# Reading a nanobody interface with an HPr domain

The target is an HPr domain-containing protein from Clostridia: MKEFNVYLNSIDKVKNFVEKMSKYPFDIDIVSGRYVIDAKSIMGIFSLNLENQLTVIPHTEDEEALSKFSDDIKEYIA

The starting binder is a nanobody (VHH) of 123 residues: ELQLVESGGGLVQAGGSLTVSCAASGFVFSIRTRGWSRQAPGKERELVAMINRGGLILYADTVEGRFTISRDNAKNTLYLQMNSLKPEDTAMYYCVADVFRRRGDDRPGVHYWGQGTQVTVSG

Backbone model:
């Protein structure tokens, strides 16, 4: 399963990230410590400690979707 | 279980002010972010304002500068002070709370919603 390590350490990053993630048809998880949050939920992400590194997990095996996802997430990579 | 009860809604003239409240009870310890969402007739729900555990606040562009979210942690109460109200602000206002999902749990994240309080702004 493909994982990405990111920082979402500003309100603008959170807003832009959620907008991008919401366009995908598959589920996307964010893992922070022992918790898992829906990457499409701005309220859920806003609840996290945004100074920490976060792990993003797109639940897809479609290679074309993963290529597009990797490009979209590049600006948030830790 | 977490319970959210809104109050303070009513009828107000355009340009007026109103404050709505949300009392939280039950498992309030687990709340990380609280906020206000609204739904006007025939429209989709819109996130209005939210405040996280650390006190960081986010407003929708449509209300920024006019609405103020605040909280009283001792009373587990969330407030939304609405100034310069417009007819477009007419909606059912819902208190919402976000609770973390634990790692290894397949269930989606949990949002709790109150039953709502109606705010009607007449010209």
């Amino acid at each position: 399963m493909k994982e990405f390590n990111v920082y979402l350490n500003s309100i603008d990053k959170v807003k832009n990230f959620v907008e991008k993630m919401s366009k995908y048809p598959f589920d996307i998880d964010i893992v922070s410590g022992r918790y898992v949050i829906d990457a499409k939920s701005i309220m859920g992400i806003f609840s996290l400690n945004l100074e920490n590194q976060l792990t993003v997990i797109p639940h897809t095996e479609d290679e074309e979707a993963l290529s597009k996802f990797s490009d979209d997430i590049k600006e948030y990579i830790a | 279980e977490l319970q959210l009860v809104e109050s303070g809604g009513g009828l107000v003239q355009a340009g007026g002010s109103l404050t709505v409240s949300c009392a939280a009870s039950g498992f309030v310890f687990s709340i990380r972010t609280r906020g206000w969402s609204r739904q006007a007739p025939g429209k989709e729900r819109e996130l209005v304002a939210m405040i996280n555990r650390g006190g960081l606040i986010l407003y929708a562009d449509t209300v920024e500068g006019r609405f103020t979210i605040s909280r009283d942690n001792a009373k587990n109460t969330l407030y939304l002070q609405m100034n310069s109200l417009k007819p477009e602000d007419t909606a059912m206002y819902y208190c919402v709370a976000d609770v973390f999902r634990r790692r290894g749990d397949d269930r989606p994240g949990v949002h709790y919603w109150g039953q709502g309080t109606q705010v009607t702004v007449s010209g």

The site on the target combines a helical surface (Ile11, Lys15, Ile42, Met43, Gly44, Phe46 and Ser47) with a strand (Tyr35, Val36 and Ile37) and the loop residues Arg34, Ser41 and Leu48. Both chains are numbered sequentially, without an antibody numbering scheme.

All structures and effects described here come from computation, not from experiment. Each round is compared with the current lead, meaning the best design so far. At first this is the starting nanobody, which cannot be placed reliably on the target.

## Round 1: R107L

Leucine replaces Arg107 in the binder's CDR3, a residue with no assignable contacts. Affinity is expected to stay about the same. The binding mode remains uncertain, and the substitution is set aside.

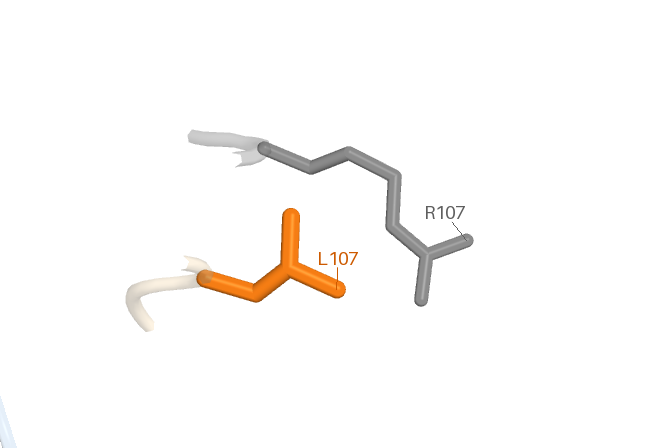
R107L, with the old binder laid onto the new pose, the old side chain gray and the new one orange; target residues, blue in close-ups, are too distant to be drawn here. Each close-up shows one of several predicted models, with close polar atoms joined by dashes; only those that persist from model to model count as bonds in the text.

## Round 2: R34F and R103S

Two binder arginines with unknown contacts change: Arg34 in CDR1 to phenylalanine and Arg103 in CDR3 to serine. The pair is expected to make little difference. Shedding these positive charges does not settle the nanobody on the target, so the starting design stays.

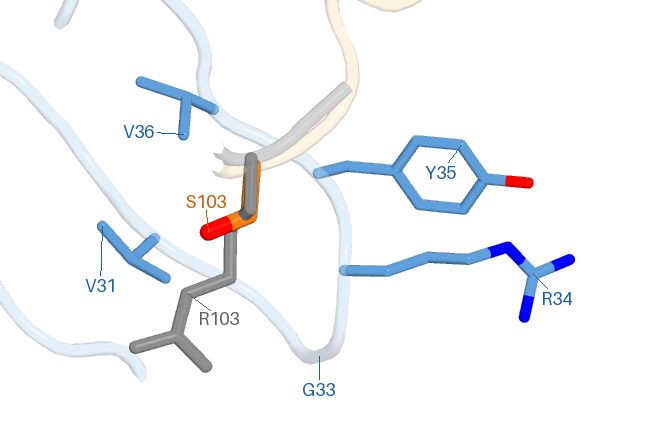
R103S, shown with target Val31, Gly33, Arg34, Tyr35 and Val36.

## Round 3: T33K and L56M

In the still unplaced binder, CDR1 Thr33 becomes lysine and CDR2 Leu56 becomes methionine. This is expected to reduce affinity, and neither is kept. Without a dependable structure on either side, contacts cannot explain the loss.

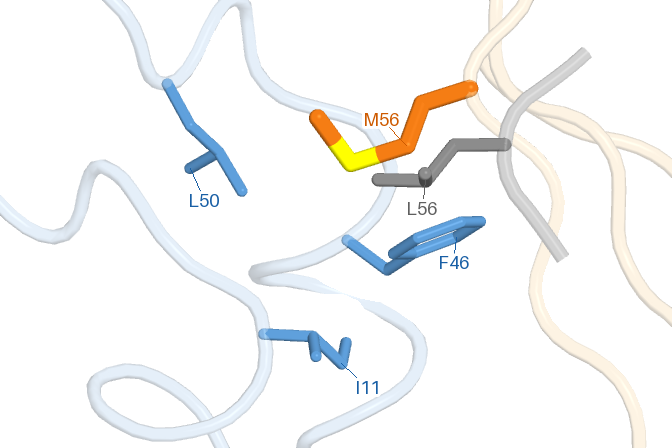
L56M, shown with target Ile11, Phe46 and Leu50.

## Round 4: T33Q and I57H

Binder Thr33 now becomes glutamine, and CDR2 Ile57 becomes histidine; neither has known partners. The combination is expected to hurt and is dropped. The placement is again uncertain. Both losses so far lengthen residue 33, which hints at limited room there, although each involves a second substitution.

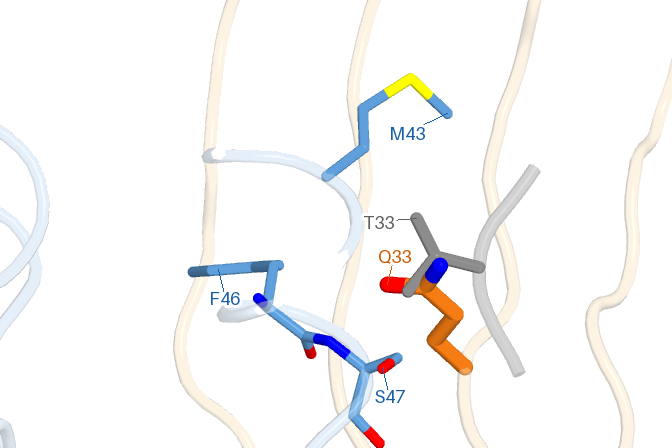
T33Q, shown with target Met43, Phe46 and Ser47.

## Round 5: P108V

Valine takes the place of Pro108 in the binder's CDR3, whose contacts are likewise undefined. The substitution is expected to enhance affinity, and this variant becomes the current lead.

The complex can now be modelled with confidence, yet Val108 only grazes target Val36. The likelier benefit lies in the backbone. Proline restricts the chain's shape, and removing it may let the neighboring binder residue 107 form its main-chain hydrogen bonds with target Arg34 and Val36.

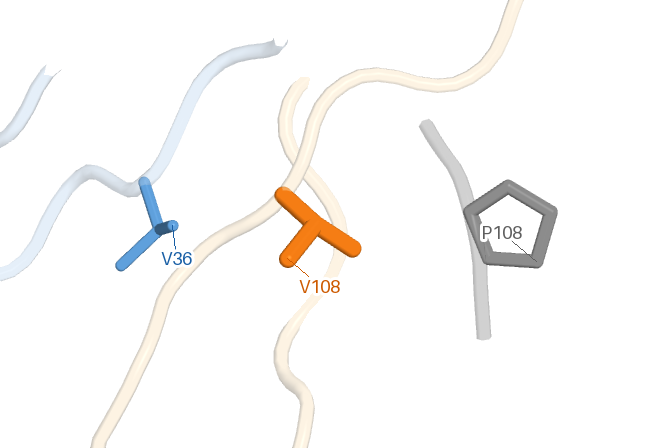
P108V beside target Val36, with the old binder laid onto the new pose.

## Round 6: I57F and H111W

Binder Ile57, which brushes target Ile11 and Phe46, becomes phenylalanine. CDR3 His111, in light contact with target Ser41, Met43 and Gly44, becomes tryptophan. Together they are expected to reduce affinity sharply and are rejected. The nanobody loses its defined position, perhaps because one or both larger rings cannot fit. A light contact need not mean spare room.

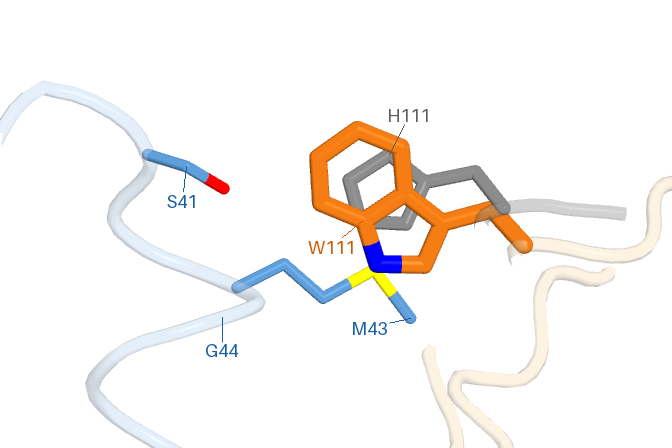
H111W, shown with target Ser41, Met43 and Gly44.

## Round 7: R34M and R107L

Binder Arg34, which just reaches target Met43, becomes methionine, and binder Arg107 becomes leucine. Arg107 rests against target Tyr35 and shares backbone hydrogen bonds with target Arg34 and Val36, with its positive charge close to that target arginine. The pair is expected to help, and both substitutions join the current lead.

Met34 still only skims Met43. Leu107 keeps the backbone bonds and the Tyr35 contact while removing the likely repulsion. Elsewhere, binder Leu47 meets target Met43, binder Leu58 meets target Ile42, and binder Gly109 adds a backbone bond to target Val36. Binder Arg32, Met50 and Asn52 lose their packing against target Ser47, Ile42 and Phe46, respectively.

Charge relief is a plausible reason, and it may have gone unseen in round 1 because Pro108 kept the loop from seating. Still, the two substitutions cannot be separated here.

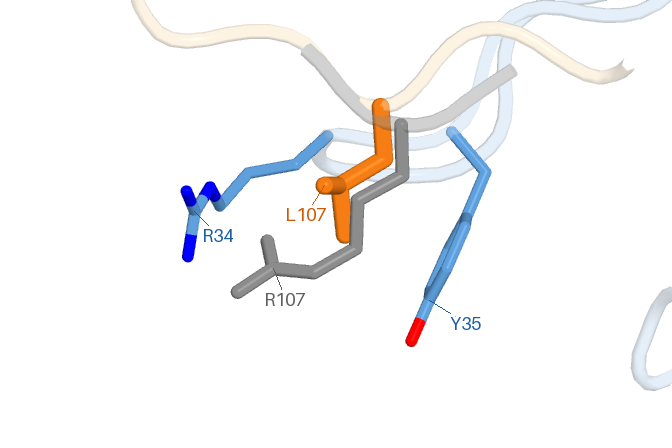
R107L, shown with target Arg34 and Tyr35.

## Round 8: G35T and F100I

Threonine replaces CDR1 Gly35, which lies at the edge of target Met43. Isoleucine replaces CDR3 Phe100, whose ring sits against target Tyr35, Ile37 and Ser47. This is expected to hurt badly, so the current lead stands. No reliable complex emerges. Crowding at the glycine position, loss of the broad aromatic surface, or both could be responsible.

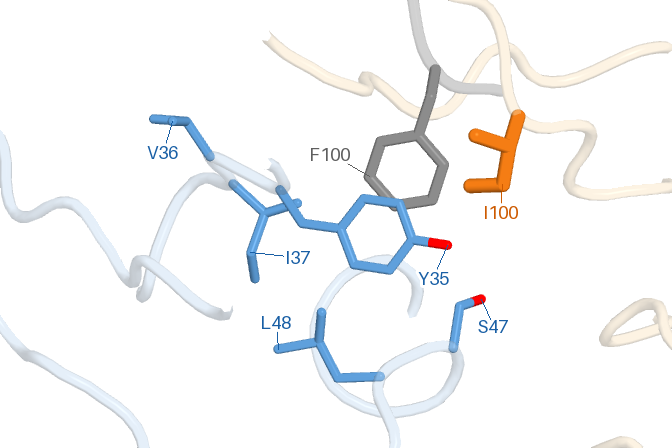
F100I, shown with target Tyr35, Val36, Ile37, Ser47 and Leu48.

## Round 9: D98S and D106S

Two CDR3 aspartates become serines. Asp98 lies against target Met43 and hydrogen-bonds to target Ser47, while Asp106 leans on target Val36. The change is expected to enhance affinity, and both serines are carried forward.

Ser98 makes only faint contact with target Met43, Gly44 and Ser47, as does Ser106 with target Arg34 and Val36, so added contact cannot explain the gain. One possibility is that stripping water from a carboxylate beside the nonpolar Met43 costs more than its hydrogen bond repays.

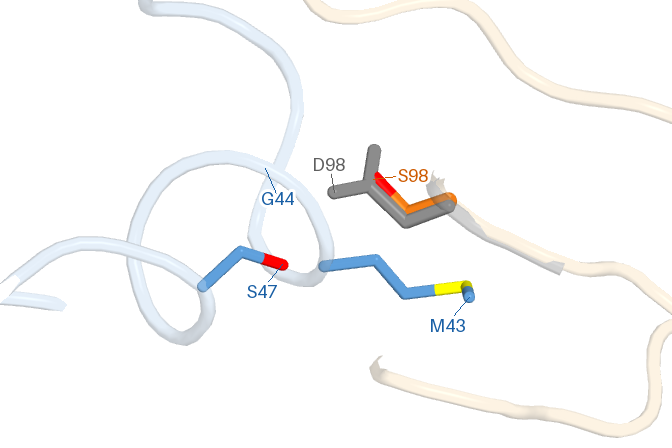
D98S, shown with target Met43, Gly44 and Ser47.

## Round 10: S106D

Binder Ser106, loosely touching target Arg34 and Val36, reverts to aspartate. No appreciable change in affinity is expected, and serine stays. Asp106 regains its contact with Val36 to no evident benefit, which points to D98S as the useful half of round 9.

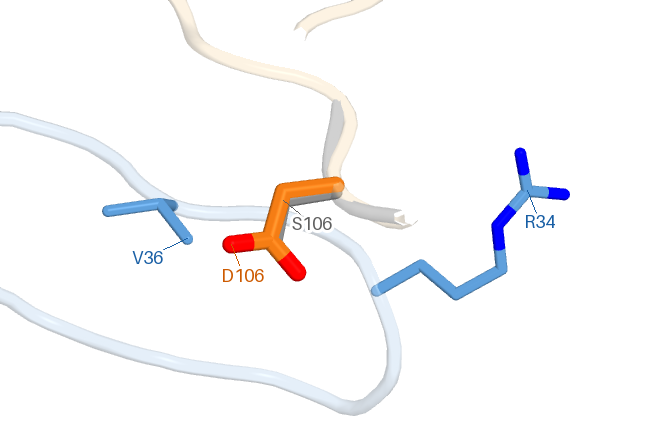
S106D, shown with target Arg34 and Val36.

## Round 11: T33R

Arginine replaces binder Thr33, which nestles against target Met43 and hydrogen-bonds to target Ser47. This single substitution is expected to reduce affinity greatly, so threonine is retained.

Arg33 touches Ser47 but loses both the hydrogen bond and the Met43 packing. Threonine offers a methyl and a hydroxyl close to the backbone, a compact pairing that long side chains apparently cannot imitate. The lysine and glutamine variants fit this reading.

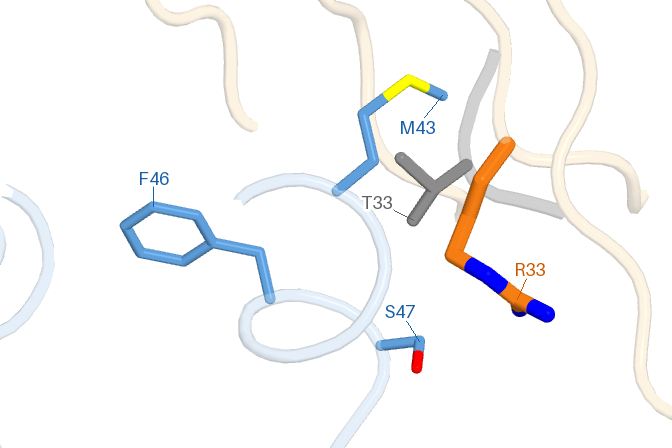
T33R, shown with target Met43, Phe46 and Ser47.

## Round 12: G35I and R102Y

Binder Gly35, marginally in contact with target Met43, becomes isoleucine. CDR3 Arg102, which grazes target Arg34, becomes tyrosine. The pair is expected to hurt severely and is discarded.

Tyr102 remains peripheral, while Ile35 presses on Met43. Binder Thr33 and Leu47 lose their own Met43 contacts, and binder Asn52 loses its hydrogen bond to the backbone of target Phe46. New packing of binder Thr33, Met50 and Asn52 against target Ser47, Ile42 and Phe46, respectively, does not compensate. The added bulk probably displaces a better arrangement around Met43.

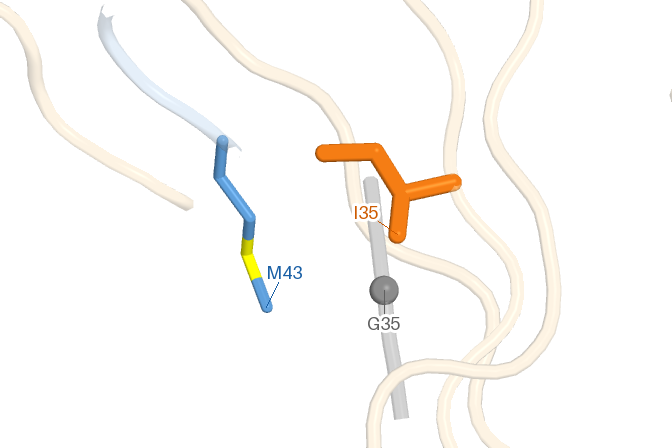
G35I, shown with target Met43.

## Round 13: S98R and S106T

Binder Ser98, lightly touching target Met43, Gly44 and Ser47, becomes arginine. Binder Ser106, at the fringe of target Arg34 and Val36, becomes threonine. These are expected to reduce affinity steeply, and the current lead is unchanged.

Both new residues make closer contact, Arg98 with Met43 and Gly44, and Thr106 with Val36. Since position 106 tolerates aspartate, suspicion falls on Arg98, which brings a large charged group to the place where removing a charge seems to help.

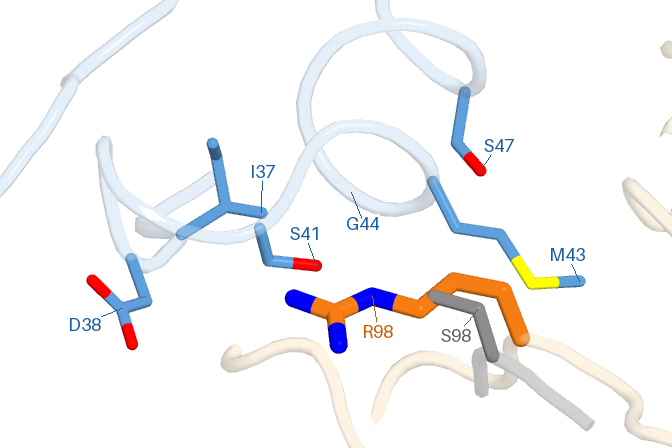
S98R, shown with target Ile37, Asp38, Ser41, Met43, Gly44 and Ser47.

## Round 14: G35I and V96Y

Isoleucine again replaces binder Gly35, and tyrosine replaces CDR3 Val96. The glycine skims target Met43, and the valine sits firmly against it. The substitutions are expected to hurt a great deal, and neither is adopted. The binding mode becomes uncertain, plausibly because two enlarged side chains fill the space that Met43 needs.

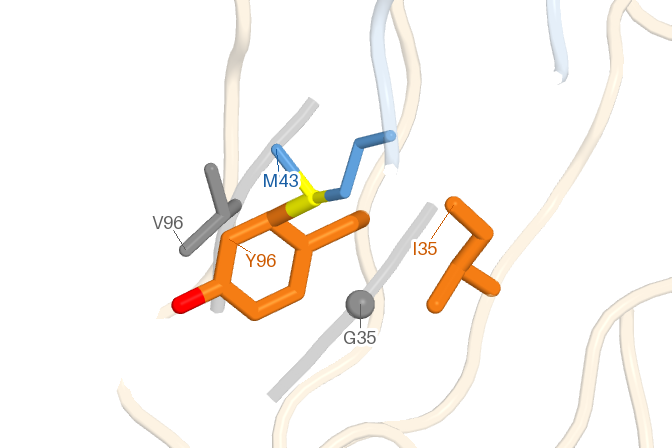
V96Y and G35I, shown with target Met43.

## Round 15: S106Q

Glutamine replaces binder Ser106, which has only glancing contact with target Arg34 and Val36. Predicted affinity is essentially unchanged, so serine remains. Gln106 rests on Val36, but as with aspartate, that contact seems to be worth little.

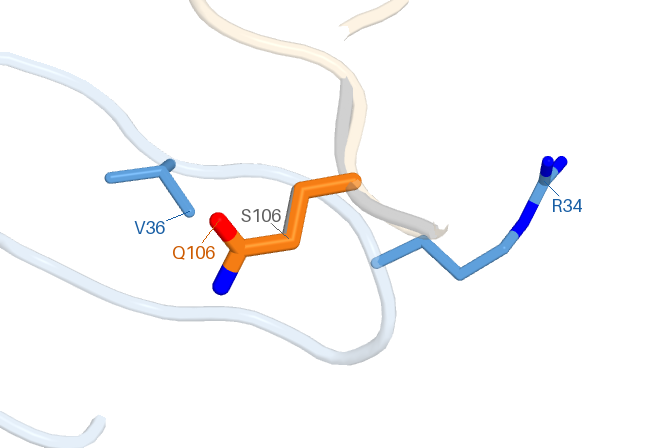
S106Q, shown with target Arg34 and Val36.

## Round 16: N52F

CDR2 Asn52, which hydrogen-bonds to the backbone of target Phe46, becomes phenylalanine. The swap is expected to reduce affinity drastically and is not kept. The nanobody can no longer be placed with confidence. A phenyl ring cannot supply that bond and is probably too large for the space, even beside an aromatic target residue.

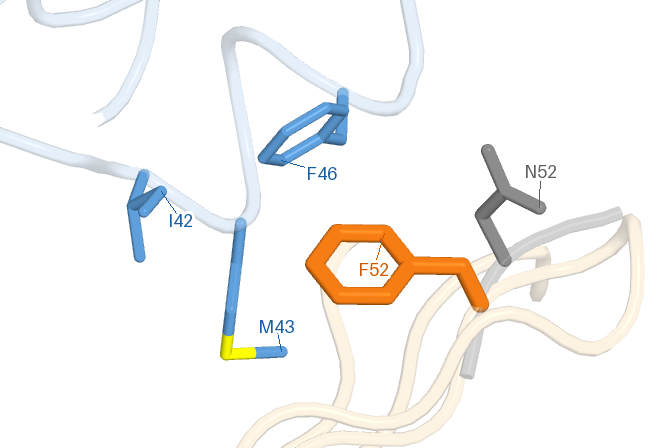
N52F, shown with target Ile42, Met43 and Phe46.

## Round 17: S98H

Histidine replaces binder Ser98, which sits loosely by target Met43, Gly44 and Ser47. This is expected to enhance affinity, and His98 enters the current lead.

Its ring lies against Met43 and Gly44 and hydrogen-bonds to Ser47, while binder Asn52 gains packing against target Phe46. Histidine can be neutral, so it may recover the kinds of contact that aspartate makes without the cost of burying a charge. That would also explain why serine fares better than the variants carrying aspartate or arginine.

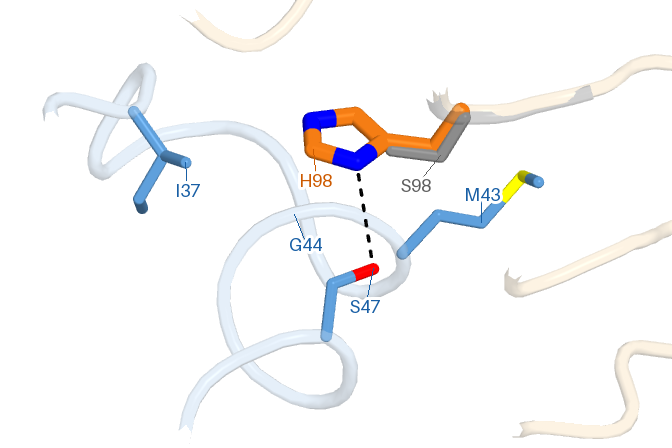
S98H, shown with target Ile37, Met43, Gly44 and Ser47.

## Round 18: L58D and S106Y

CDR2 Leu58, which contacts target Ile11, Lys15, Ile42 and Phe46, becomes aspartate. Binder Ser106, just within reach of target Arg34 and Val36, becomes tyrosine. The net effect is expected to be neutral, and the current lead holds.

Asp58 keeps only the Lys15 contact and forms a salt bridge there, while Tyr106 lies against Arg34 and Val36. These gains may offset the lost hydrophobic packing, but the pair does not show that either substitution is neutral alone.

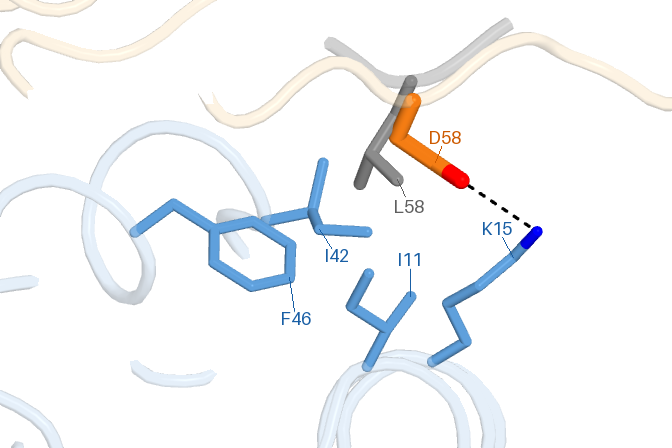
L58D, shown with target Ile11, Lys15, Ile42 and Phe46.

## Round 19: F100I and L107V

Binder Phe100, spanning target Tyr35, Ile37 and Ser47, becomes isoleucine. Binder Leu107, which touches Tyr35 and bonds through its backbone to target Arg34 and Val36, becomes valine. Together they are expected to hurt, and both are left out.

Val107 preserves the leucine's interactions, but Ile100 reaches only Tyr35. Binder Asn52 and Leu58 also lose packing against target Phe46 and Ile11, respectively. The missing ring is the likelier cause, consistent with round 8, although F100I is never tested alone.

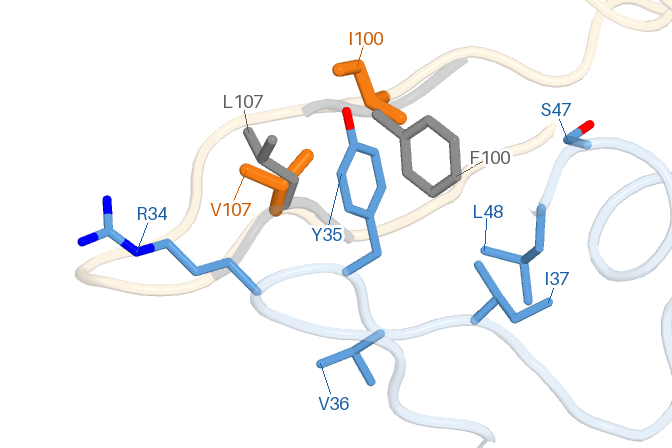
L107V and F100I, shown with target Arg34, Tyr35, Val36, Ile37, Ser47 and Leu48.

## The resulting design

The best design is the one from round 17: ELQLVESGGGLVQAGGSLTVSCAASGFVFSIRTMGWSRQAPGKERELVAMINRGGLILYADTVEGRFTISRDNAKNTLYLQMNSLKPEDTAMYYCVAHVFRRRGDSLVGVHYWGQGTQVTVSG

It differs from the start by R34M, D98H, D106S, R107L and P108V. Together these are expected to enhance affinity greatly, and the interface is modelled with confidence.

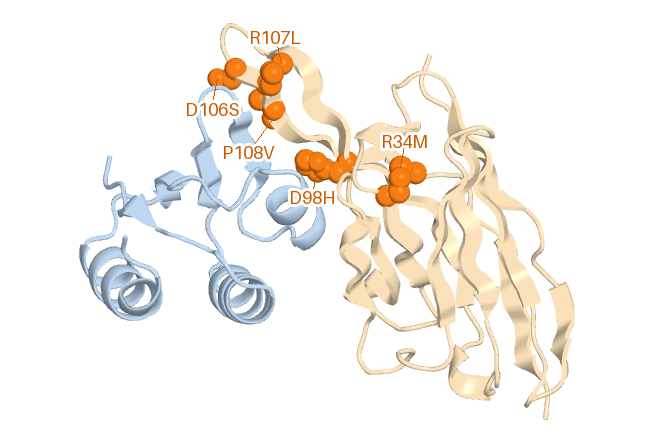
The whole final complex, with the target pale blue, the binder pale orange and the side chains that differ from the start as orange spheres.

## What this target wants from a binder

The predictions favor a snug, uncharged pocket for target Met43, lined by binder Thr33, framework Leu47, Met50, Val96 and His98, with Gly35 leaving room. Threonine at 33 and histidine at 98 combine that packing with hydrogen bonds to target Ser47. Nearby, binder Leu56 and Leu58 cover target Ile11 and Phe46, while the polar side chains of binder Asn52 and His111 bond to the target's Phe46 backbone and Ser41, respectively.

Along the target strand, the predictions favor a CDR3 that pairs backbone to backbone through residues 107 and 109, with valine rather than proline between them. A nonpolar residue at 107 and an aromatic ring at 100 appear to suit target Tyr35. Binder position 106 accepts varied side chains.

The changes to avoid, on these predictions, are long side chains at binder position 33, a bulky nonpolar ring at 52 and, probably, a charge at 98. Paired substitutions also caution against added bulk at 35, 57, 96 and 111, and against a positive charge at 107 facing target Arg34.